# Mutating a minibinder against an AIG2 family protein

The binder covers a patch of helices, loops and strands on its target, an AIG2 family protein. Two tryptophans and several tyrosines lie there among charged side chains.

Target sequence: MPLYAAYGSNMDPNQMMERAPHSPMAGTGWLAGWRLTFGGEDLGWEGSLATIVEDPDSQVFVVLYDVSPRDESTLDRWEGALGLYKKIRLRAQTLEGTAVSWLYVLDAYEGGLPSARYLGVVADAAEAAGAPDDYVADLRTRPCRGLNG

The starting binder has three helices and 68 residues: MESYREFARRNYREIVRALKRMLPNASEEALAVLVELVAEELESHASGGEPPSIERVRAVLKERAQGP

Predicted structure:
Amino acid sequence: MPLYAAYGSNMDPNQMMERAPHSPMAGTGWLAGWRLTFGGEDLGWEGSLATIVEDPDSQVFVVLYDVSPRDESTLDRWEGALGLYKKIRLRAQTLEGTAVSWLYVLDAYEGGLPSARYLGVVADAAEAAGAPDDYVADLRTRPCRGLNG
Amino acid sequence: MESYREFARRNYREIVRALKRMLPNASEEALAVLVELVAEELESHASGGEPPSIERVRAVLKERAQGP
């Protein structure tokens, strides 16, 4: 069965436990040929939302989850109701070989900046999941919108 | 004590207005589903006697809109 590949806030296993309690972590991996970026600036949120785009010189760290059918339905309801994310399938590279995965990709053009708060959430999730220090540091130093408040 | 489902029904227009400010391009159908999902999530975590509020509705949506 394809594994769910999380590259955003769902990399945090505590958050994922709350959202999808019957969907254990199956490992970590990389999406070679893709770049983590942000888009959907016009959607009215604090800033742009995380997504991925093709980039042959890049890779994206992912946490892989064995999502139950019930939990997948719940995740799909949220992401589908927001109208922001579509599902695609990619192969993730793991220490045990290639894993077939599915993931959410923002149905909007790349552009804009994430809020500082949101970027911190994504970086914290990567760190919690054991992403390499340089990957986490890169996330924390990306351009972002200042705090509003 | 009013449940989040009862709160959502009674205050539907106000909740939809708040969600629309956060998601101006969302369809009426998507907003209706979001009201249901937010109410379900808040109801499942309701304890300790905190009353329902628009502030709590917005907080749930902001957390969920952090992307997957």

Every structure and binding effect here is a computed estimate, presumably reasonable but not measured. Each round mutates the parent, the best binder so far, which stays in place unless a variant beats it.

## Round 1: Met22→Leu

Q: Where does Met22→Leu stand relative to the parent in binding the target?

A: It is predicted to be level. Either side chain at this helix 1 position rests against target Trp45, so the two hydrophobic residues seem interchangeable. Minor contacts shift elsewhere, and Met22 stays.

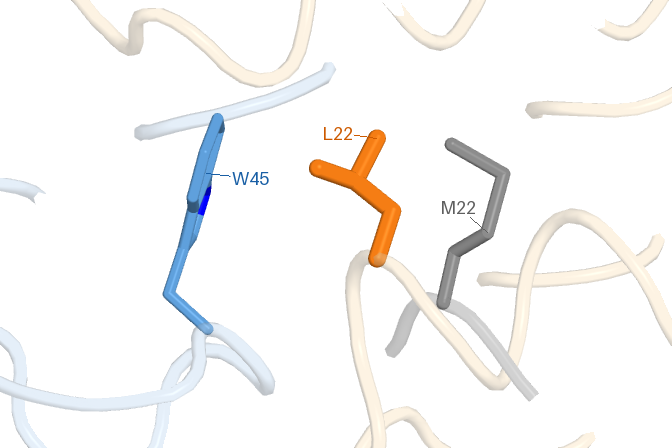
Met22→Leu beside target Trp45, with the old binder laid onto the new pose; close-ups show old side chains gray, new ones orange and target residues blue. These views use one predicted model apiece and draw its polar contacts as dashes; the discussion ignores those that don't recur across predictions.

## Round 2: Leu34→Ala

Q: How does Leu34→Ala change binding?

A: It erodes predicted binding. In the parent, Leu34 of helix 2 nestles against target Trp78, Ala81 and Leu82. The variant has no reliable placement on the target, probably because alanine is too small to fill this hydrophobic patch.

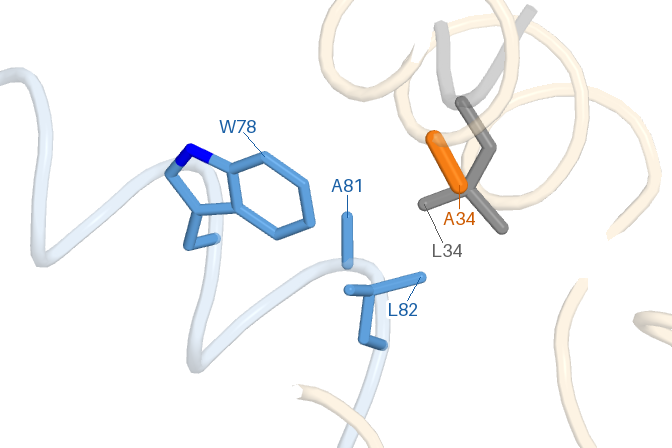
Leu34→Ala with target Trp78, Ala81 and Leu82.

## Round 3: Leu34→Met + Gly67→Lys

Q: What is the likely effect of Leu34→Met + Gly67→Lys?

A: A loss in predicted binding, with no dependable bound structure. Methionine may fit Leu34's patch less well. Lysine may crowd the binder's tail, where the Gly67 backbone hydrogen-bonds to target Ser9. Either mutation could be responsible.

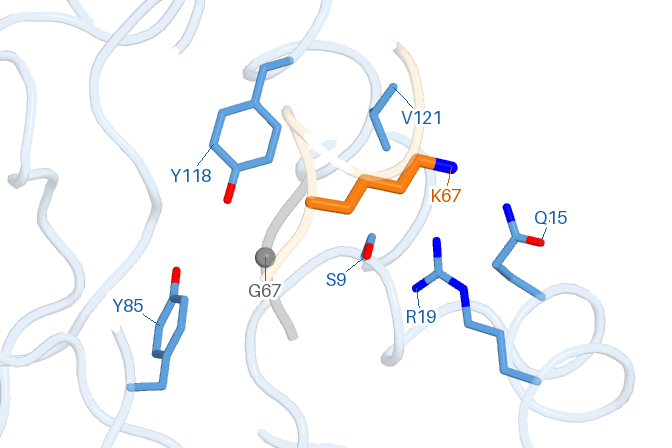
Gly67→Lys amid target residues including Ser9, Arg19 and Tyr118.

## Round 4: Leu23→Asp + Arg64→Lys

Q: Does Leu23→Asp + Arg64→Lys help or hurt?

A: It hurts in the prediction, and the binder's position becomes uncertain. Aspartate puts a charge where loop residue Leu23 lay against target Trp45. Lysine keeps the charge of Arg64, which touches target Arg19 and Trp78 from helix 3. The first change is chemically harsher, but neither is tested alone.

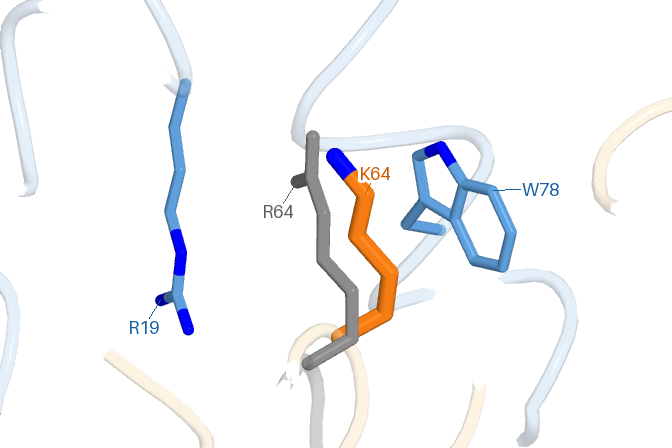
Arg64→Lys with target Arg19 and Trp78.

## Round 5: Ala65→Arg

Q: How does Ala65→Arg affect recognition of the target?

A: Predicted recognition looks essentially the same. Arginine keeps this helix 3 position's contact with target Trp45 and adds a salt bridge to target Glu46, while binder Gln66 loses its packing against target Tyr118. The changes may offset each other, and Ala65 stays.

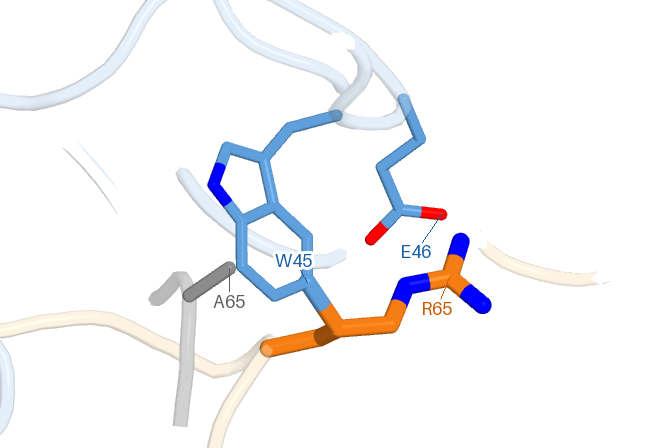
Ala65→Arg with target Trp45 and Glu46.

## Round 6: Asn25→His + Leu37→Asp + Pro68→Phe

Q: Where does Asn25→His + Leu37→Asp + Pro68→Phe stand against the parent?

A: Behind it in predicted binding, with no clear docking arrangement. Loop residue Asn25 only grazes the target, but Leu37 in helix 2 leans on target Arg77 and Trp78. Terminal Pro68 tucks against target Glu79, Tyr85 and Tyr104. Charging position 37 or enlarging position 68 could each disturb the fit.

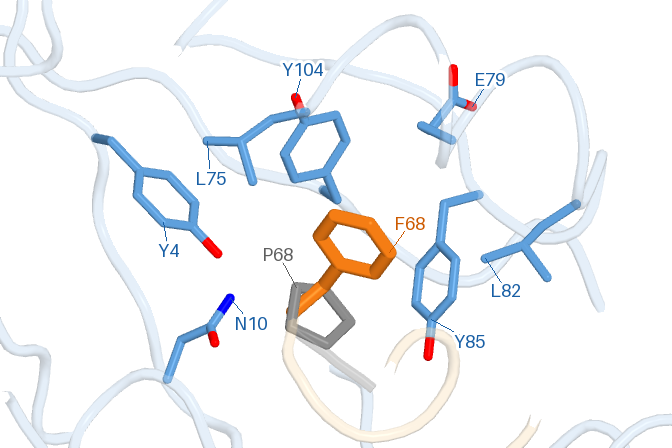
Pro68→Phe among target residues including Glu79, Tyr85 and Tyr104.

## Round 7: Arg21→Ser + Ala30→Leu + Lys62→Gly

Q: What does Arg21→Ser + Ala30→Leu + Lys62→Gly do to binding?

A: It leaves predicted binding about as is, so the parent stands. Position 21 makes no lasting contact either way, Leu30 merely brushes target Leu43 and Ala81, and Gly62 gives up a faint touch on target Glu46. These positions seem peripheral. Elsewhere, binder Asn25 gains a backbone hydrogen bond to target Gly44, while binder Leu34 loses some packing.

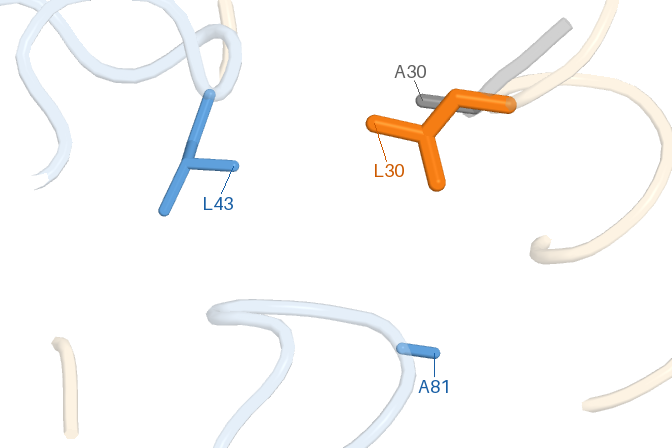
Ala30→Leu near target Leu43 and Ala81, with the old binder laid onto the new pose.

## Round 8: Leu37→Tyr + Ala65→Tyr

Q: What is Leu37→Tyr + Ala65→Tyr likely to do?

A: Binding is expected to fall, and the model cannot place the binder firmly. Rigid rings replace the leucine against target Arg77 and Trp78 and the alanine against target Trp45. Position 65 has already accepted a long, flexible arginine, but a ring could be awkward at either site.

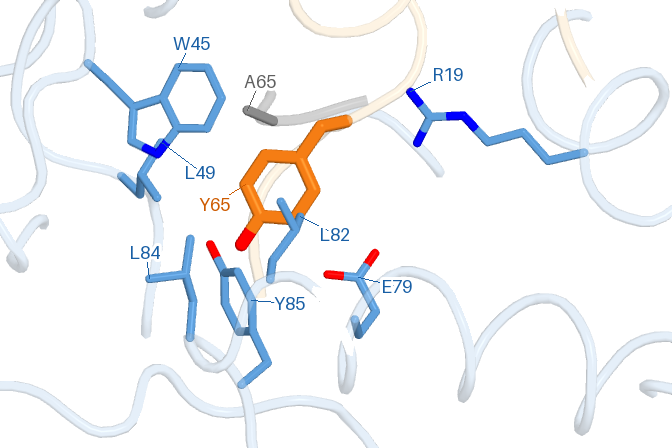
Ala65→Tyr near target Trp45, Leu49 and Leu82, with the variant laid onto the parent's pose.

## Round 9: Leu37→Ile

Q: Does Leu37→Ile help or hurt?

A: It is predicted to hurt, leaving no trustworthy complex. Isoleucine matches leucine in size and hydrophobicity but branches closer to the backbone and suits helices less well. The surface formed by target Arg77 and Trp78 therefore seems sensitive to shape.

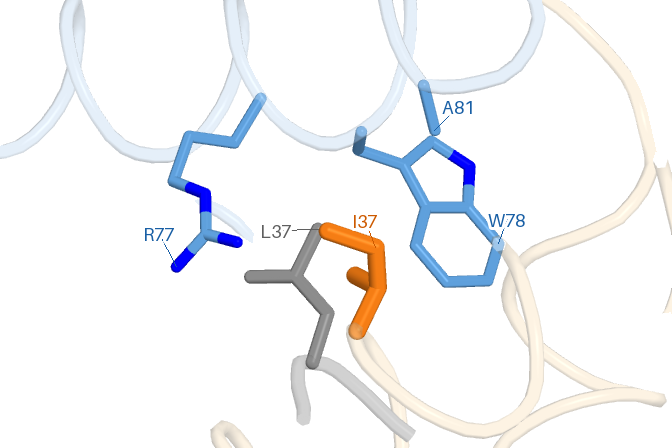
Leu37→Ile with target Arg77, Trp78 and Ala81.

## Round 10: Ala26→Lys

Q: What happens to recognition with Ala26→Lys?

A: Predicted recognition improves greatly, and this variant becomes the parent. Ala26, in the loop after helix 1, has no stable target contact. Lysine reaches across to hydrogen-bond with the backbone of target Ala81 and Leu82, and lies along Leu82. These residues end a helix, where exposed carbonyls welcome a positive donor, which plausibly explains the gain. Binder Val60 also picks up contact with target Trp78.

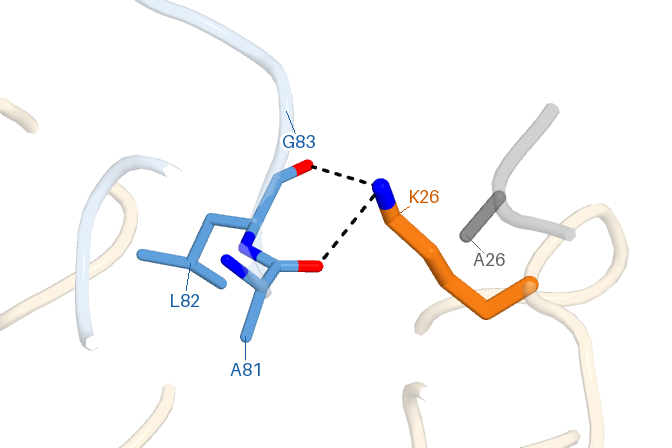
Ala26→Lys with target Ala81, Leu82 and Gly83.

## Round 11: His45→Ile + Leu61→Phe + Glu63→Ser

Q: How does His45→Ile + Leu61→Phe + Glu63→Ser compare with the parent?

A: It falls far behind in predicted binding. Binder His45, in helix 2, touches target Glu18 and hydrogen-bonds to its backbone, whereas isoleucine makes no lasting contact here. In helix 3, Phe61 meets target Leu82, which leucine only skimmed, and Ser63 keeps the backbone hydrogen bond to target Arg19. These contacts do not readily explain so large a drop.

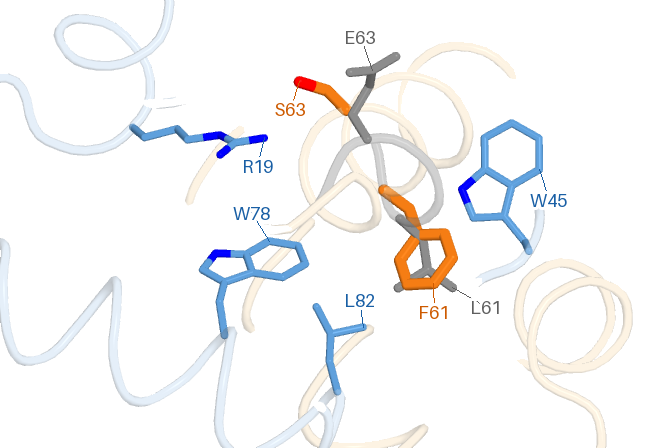
Leu61→Phe and Glu63→Ser with target Arg19, Trp45, Trp78 and Leu82.

## Round 12: Leu37→Phe + Arg64→Tyr + Pro68→His

Q: How does Leu37→Phe + Arg64→Tyr + Pro68→His change binding?

A: It erodes predicted binding severely, and no convincing placement emerges. Aromatic rings replace both Leu37 and Arg64 against target Trp78, while histidine replaces the proline beside target Tyr85 and Tyr104. Crowding is plausible, though no single mutation can be blamed.

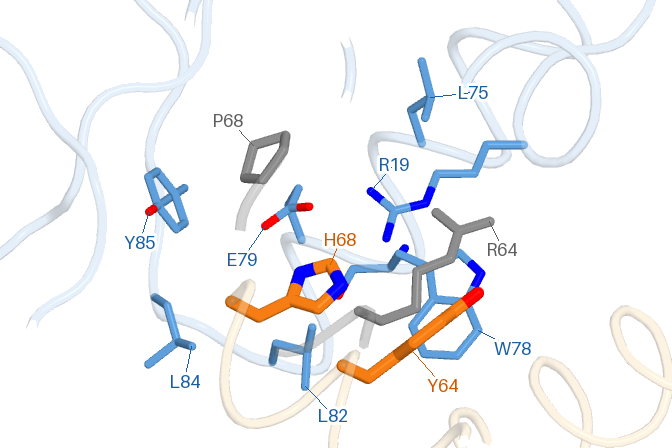
Pro68→His and Arg64→Tyr near target Arg19, Trp78 and Tyr85, with the variant laid onto the parent's pose.

## Round 13: Gln66→Arg

Q: What is the likely effect of Gln66→Arg?

A: No real change in predicted binding, so the parent stands. At the end of helix 3, arginine preserves glutamine's packing and backbone hydrogen bond with target Tyr118. It adds a salt bridge to target Glu46 but approaches the positive target Arg117, so attraction and repulsion may cancel.

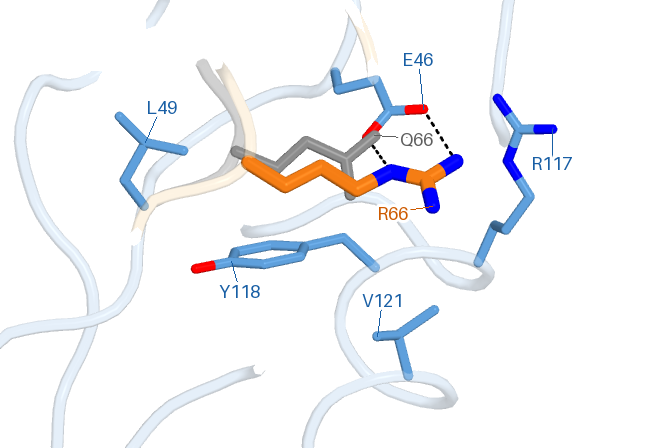
Gln66→Arg with target residues including Glu46, Arg117 and Tyr118.

## Round 14: Val60→Ala + Gly67→Phe

Q: Does Val60→Ala + Gly67→Phe help or hurt?

A: It hurts badly in the prediction. Alanine loses valine's contact with target Trp78. Phe67 reaches target Tyr104, and its backbone bonds to target Asn10 instead of Ser9. The neighbouring binder residues rearrange too: Gln66 loses its hydrogen bond to target Tyr118, and Pro68 leaves target Glu79. Lost packing, a shifted tail or both could account for the drop.

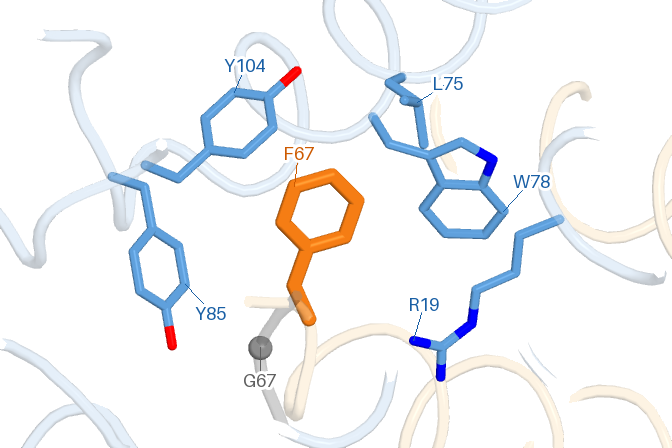
Gly67→Phe among target residues including Arg19, Tyr85 and Tyr104.

## Round 15: Glu63→Ser + Ala65→Leu + Gln66→Arg

Q: How does Glu63→Ser + Ala65→Leu + Gln66→Arg affect recognition?

A: Predicted recognition improves, and all three mutations carry forward. Ser63 adds a side-chain hydrogen bond to target Arg19 alongside the backbone one. Leu65 offers target Trp45 more hydrophobic surface than alanine does. Arg66 keeps its hold on target Tyr118 and also touches Val121. Gln66→Arg alone is neutral, so the gain presumably needs one or both of its companions.

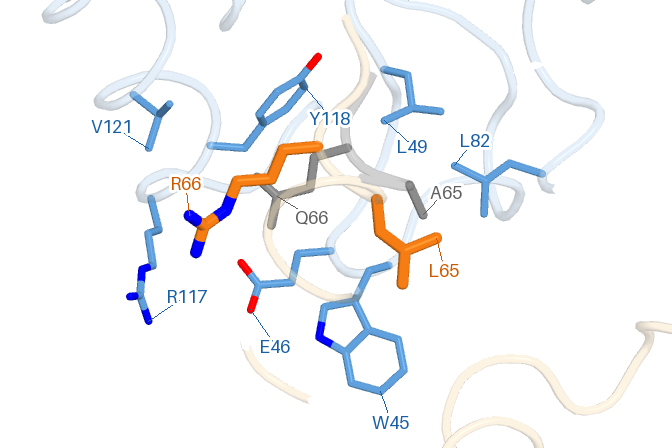
Gln66→Arg and Ala65→Leu with target residues including Trp45, Tyr118 and Val121.

## Round 16: His45→Ile + Leu61→Phe

Q: Where does His45→Ile + Leu61→Phe stand relative to the parent?

A: Ahead in predicted binding, and it becomes the parent. Binder Ile45 lacks histidine's hydrogen bond but keeps contact with target Glu18. Phe61 now sits against target Trp78, which leucine hardly reached, and aromatic packing may help. This design differs from the round 11 variant only by Leu65 and Arg66, so the same mutations can fare very differently with different neighbours.

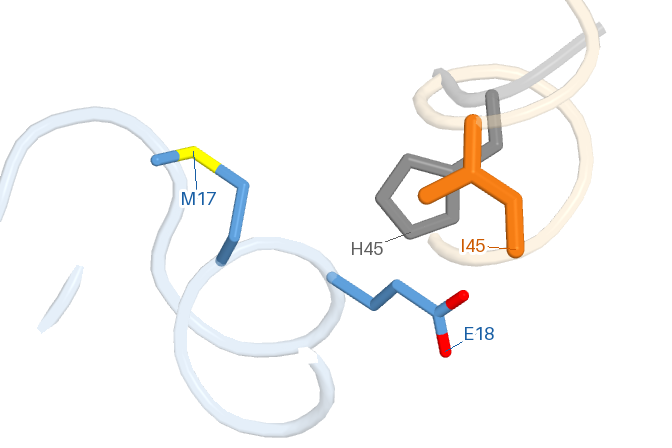
His45→Ile with target Met17 and Glu18.

## Round 17: Lys26→His + Lys62→Ala + Arg64→Lys

Q: What does Lys26→His + Lys62→Ala + Arg64→Lys do to binding?

A: It weakens predicted binding, and the parent stays. His26 still bonds to the backbone of target Ala81 and Leu82, Ala62 still touches target Trp45, and Lys64 still meets target Arg19 and Trp78. The contacts leave the loss unexplained, though less positive charge at position 26 or smaller side chains might matter.

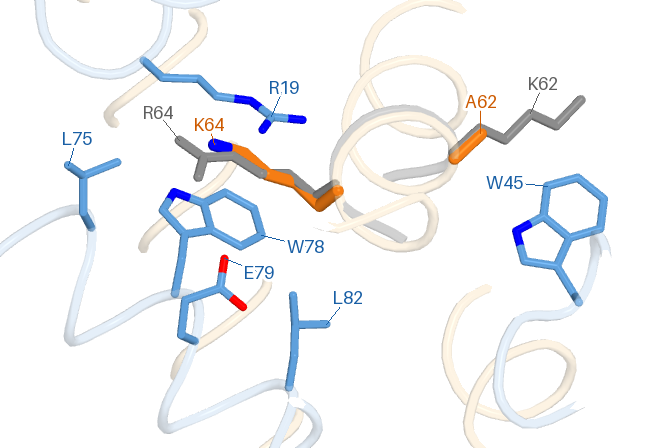
Arg64→Lys and Lys62→Ala with target residues including Arg19, Trp45 and Trp78.

## The resulting design

The best design comes from round 16 and is predicted to bind far better than the start. It carries Ala26→Lys + His45→Ile + Leu61→Phe + Glu63→Ser + Ala65→Leu + Gln66→Arg.

Final sequence: MESYREFARRNYREIVRALKRMLPNKSEEALAVLVELVAEELESIASGGEPPSIERVRAVFKSRLRGP

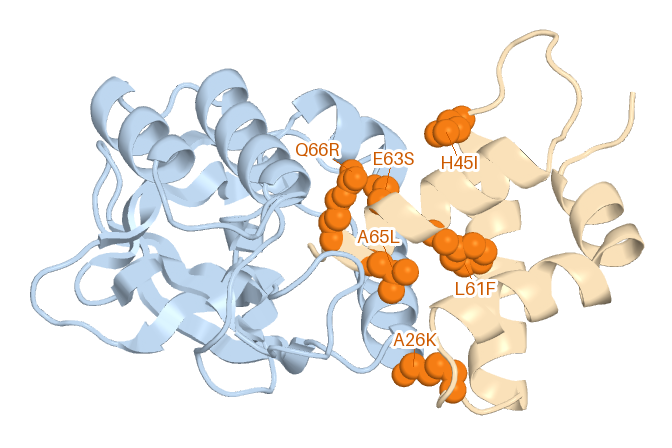
The whole final complex, with the target pale blue, the binder pale orange and side chains that differ from the start as orange spheres.

## What this target wants from a binder

The predictions favor hydrophobic packing around target Trp78, supplied by binder Leu34, Leu37, Val38, Val60 and Phe61, with Arg64 alongside. Target Trp45 takes nonpolar contact from binder Met22 and Leu65. At the edge, they favor lysine at binder position 26, donating hydrogen bonds to the backbone of target Ala81 and Leu82. This is the clearest gain from a single mutation.

Acidic binder residues 36 and 40 pair with target Arg77, and the compact Gly67 and Pro68 tail fits beside target Ser9, Tyr85 and Tyr104. Binder Ile45, Phe61, Ser63, Leu65 and Arg66 are favored as a set, without separate credit.

The models argue against shrinking binder Leu34 or replacing Leu37, even with isoleucine. Bulky residues at 67 or 68 and replacements for Arg64 also look risky, though they appear only in combinations. An extra salt bridge to target Glu46 brings no predicted gain by itself.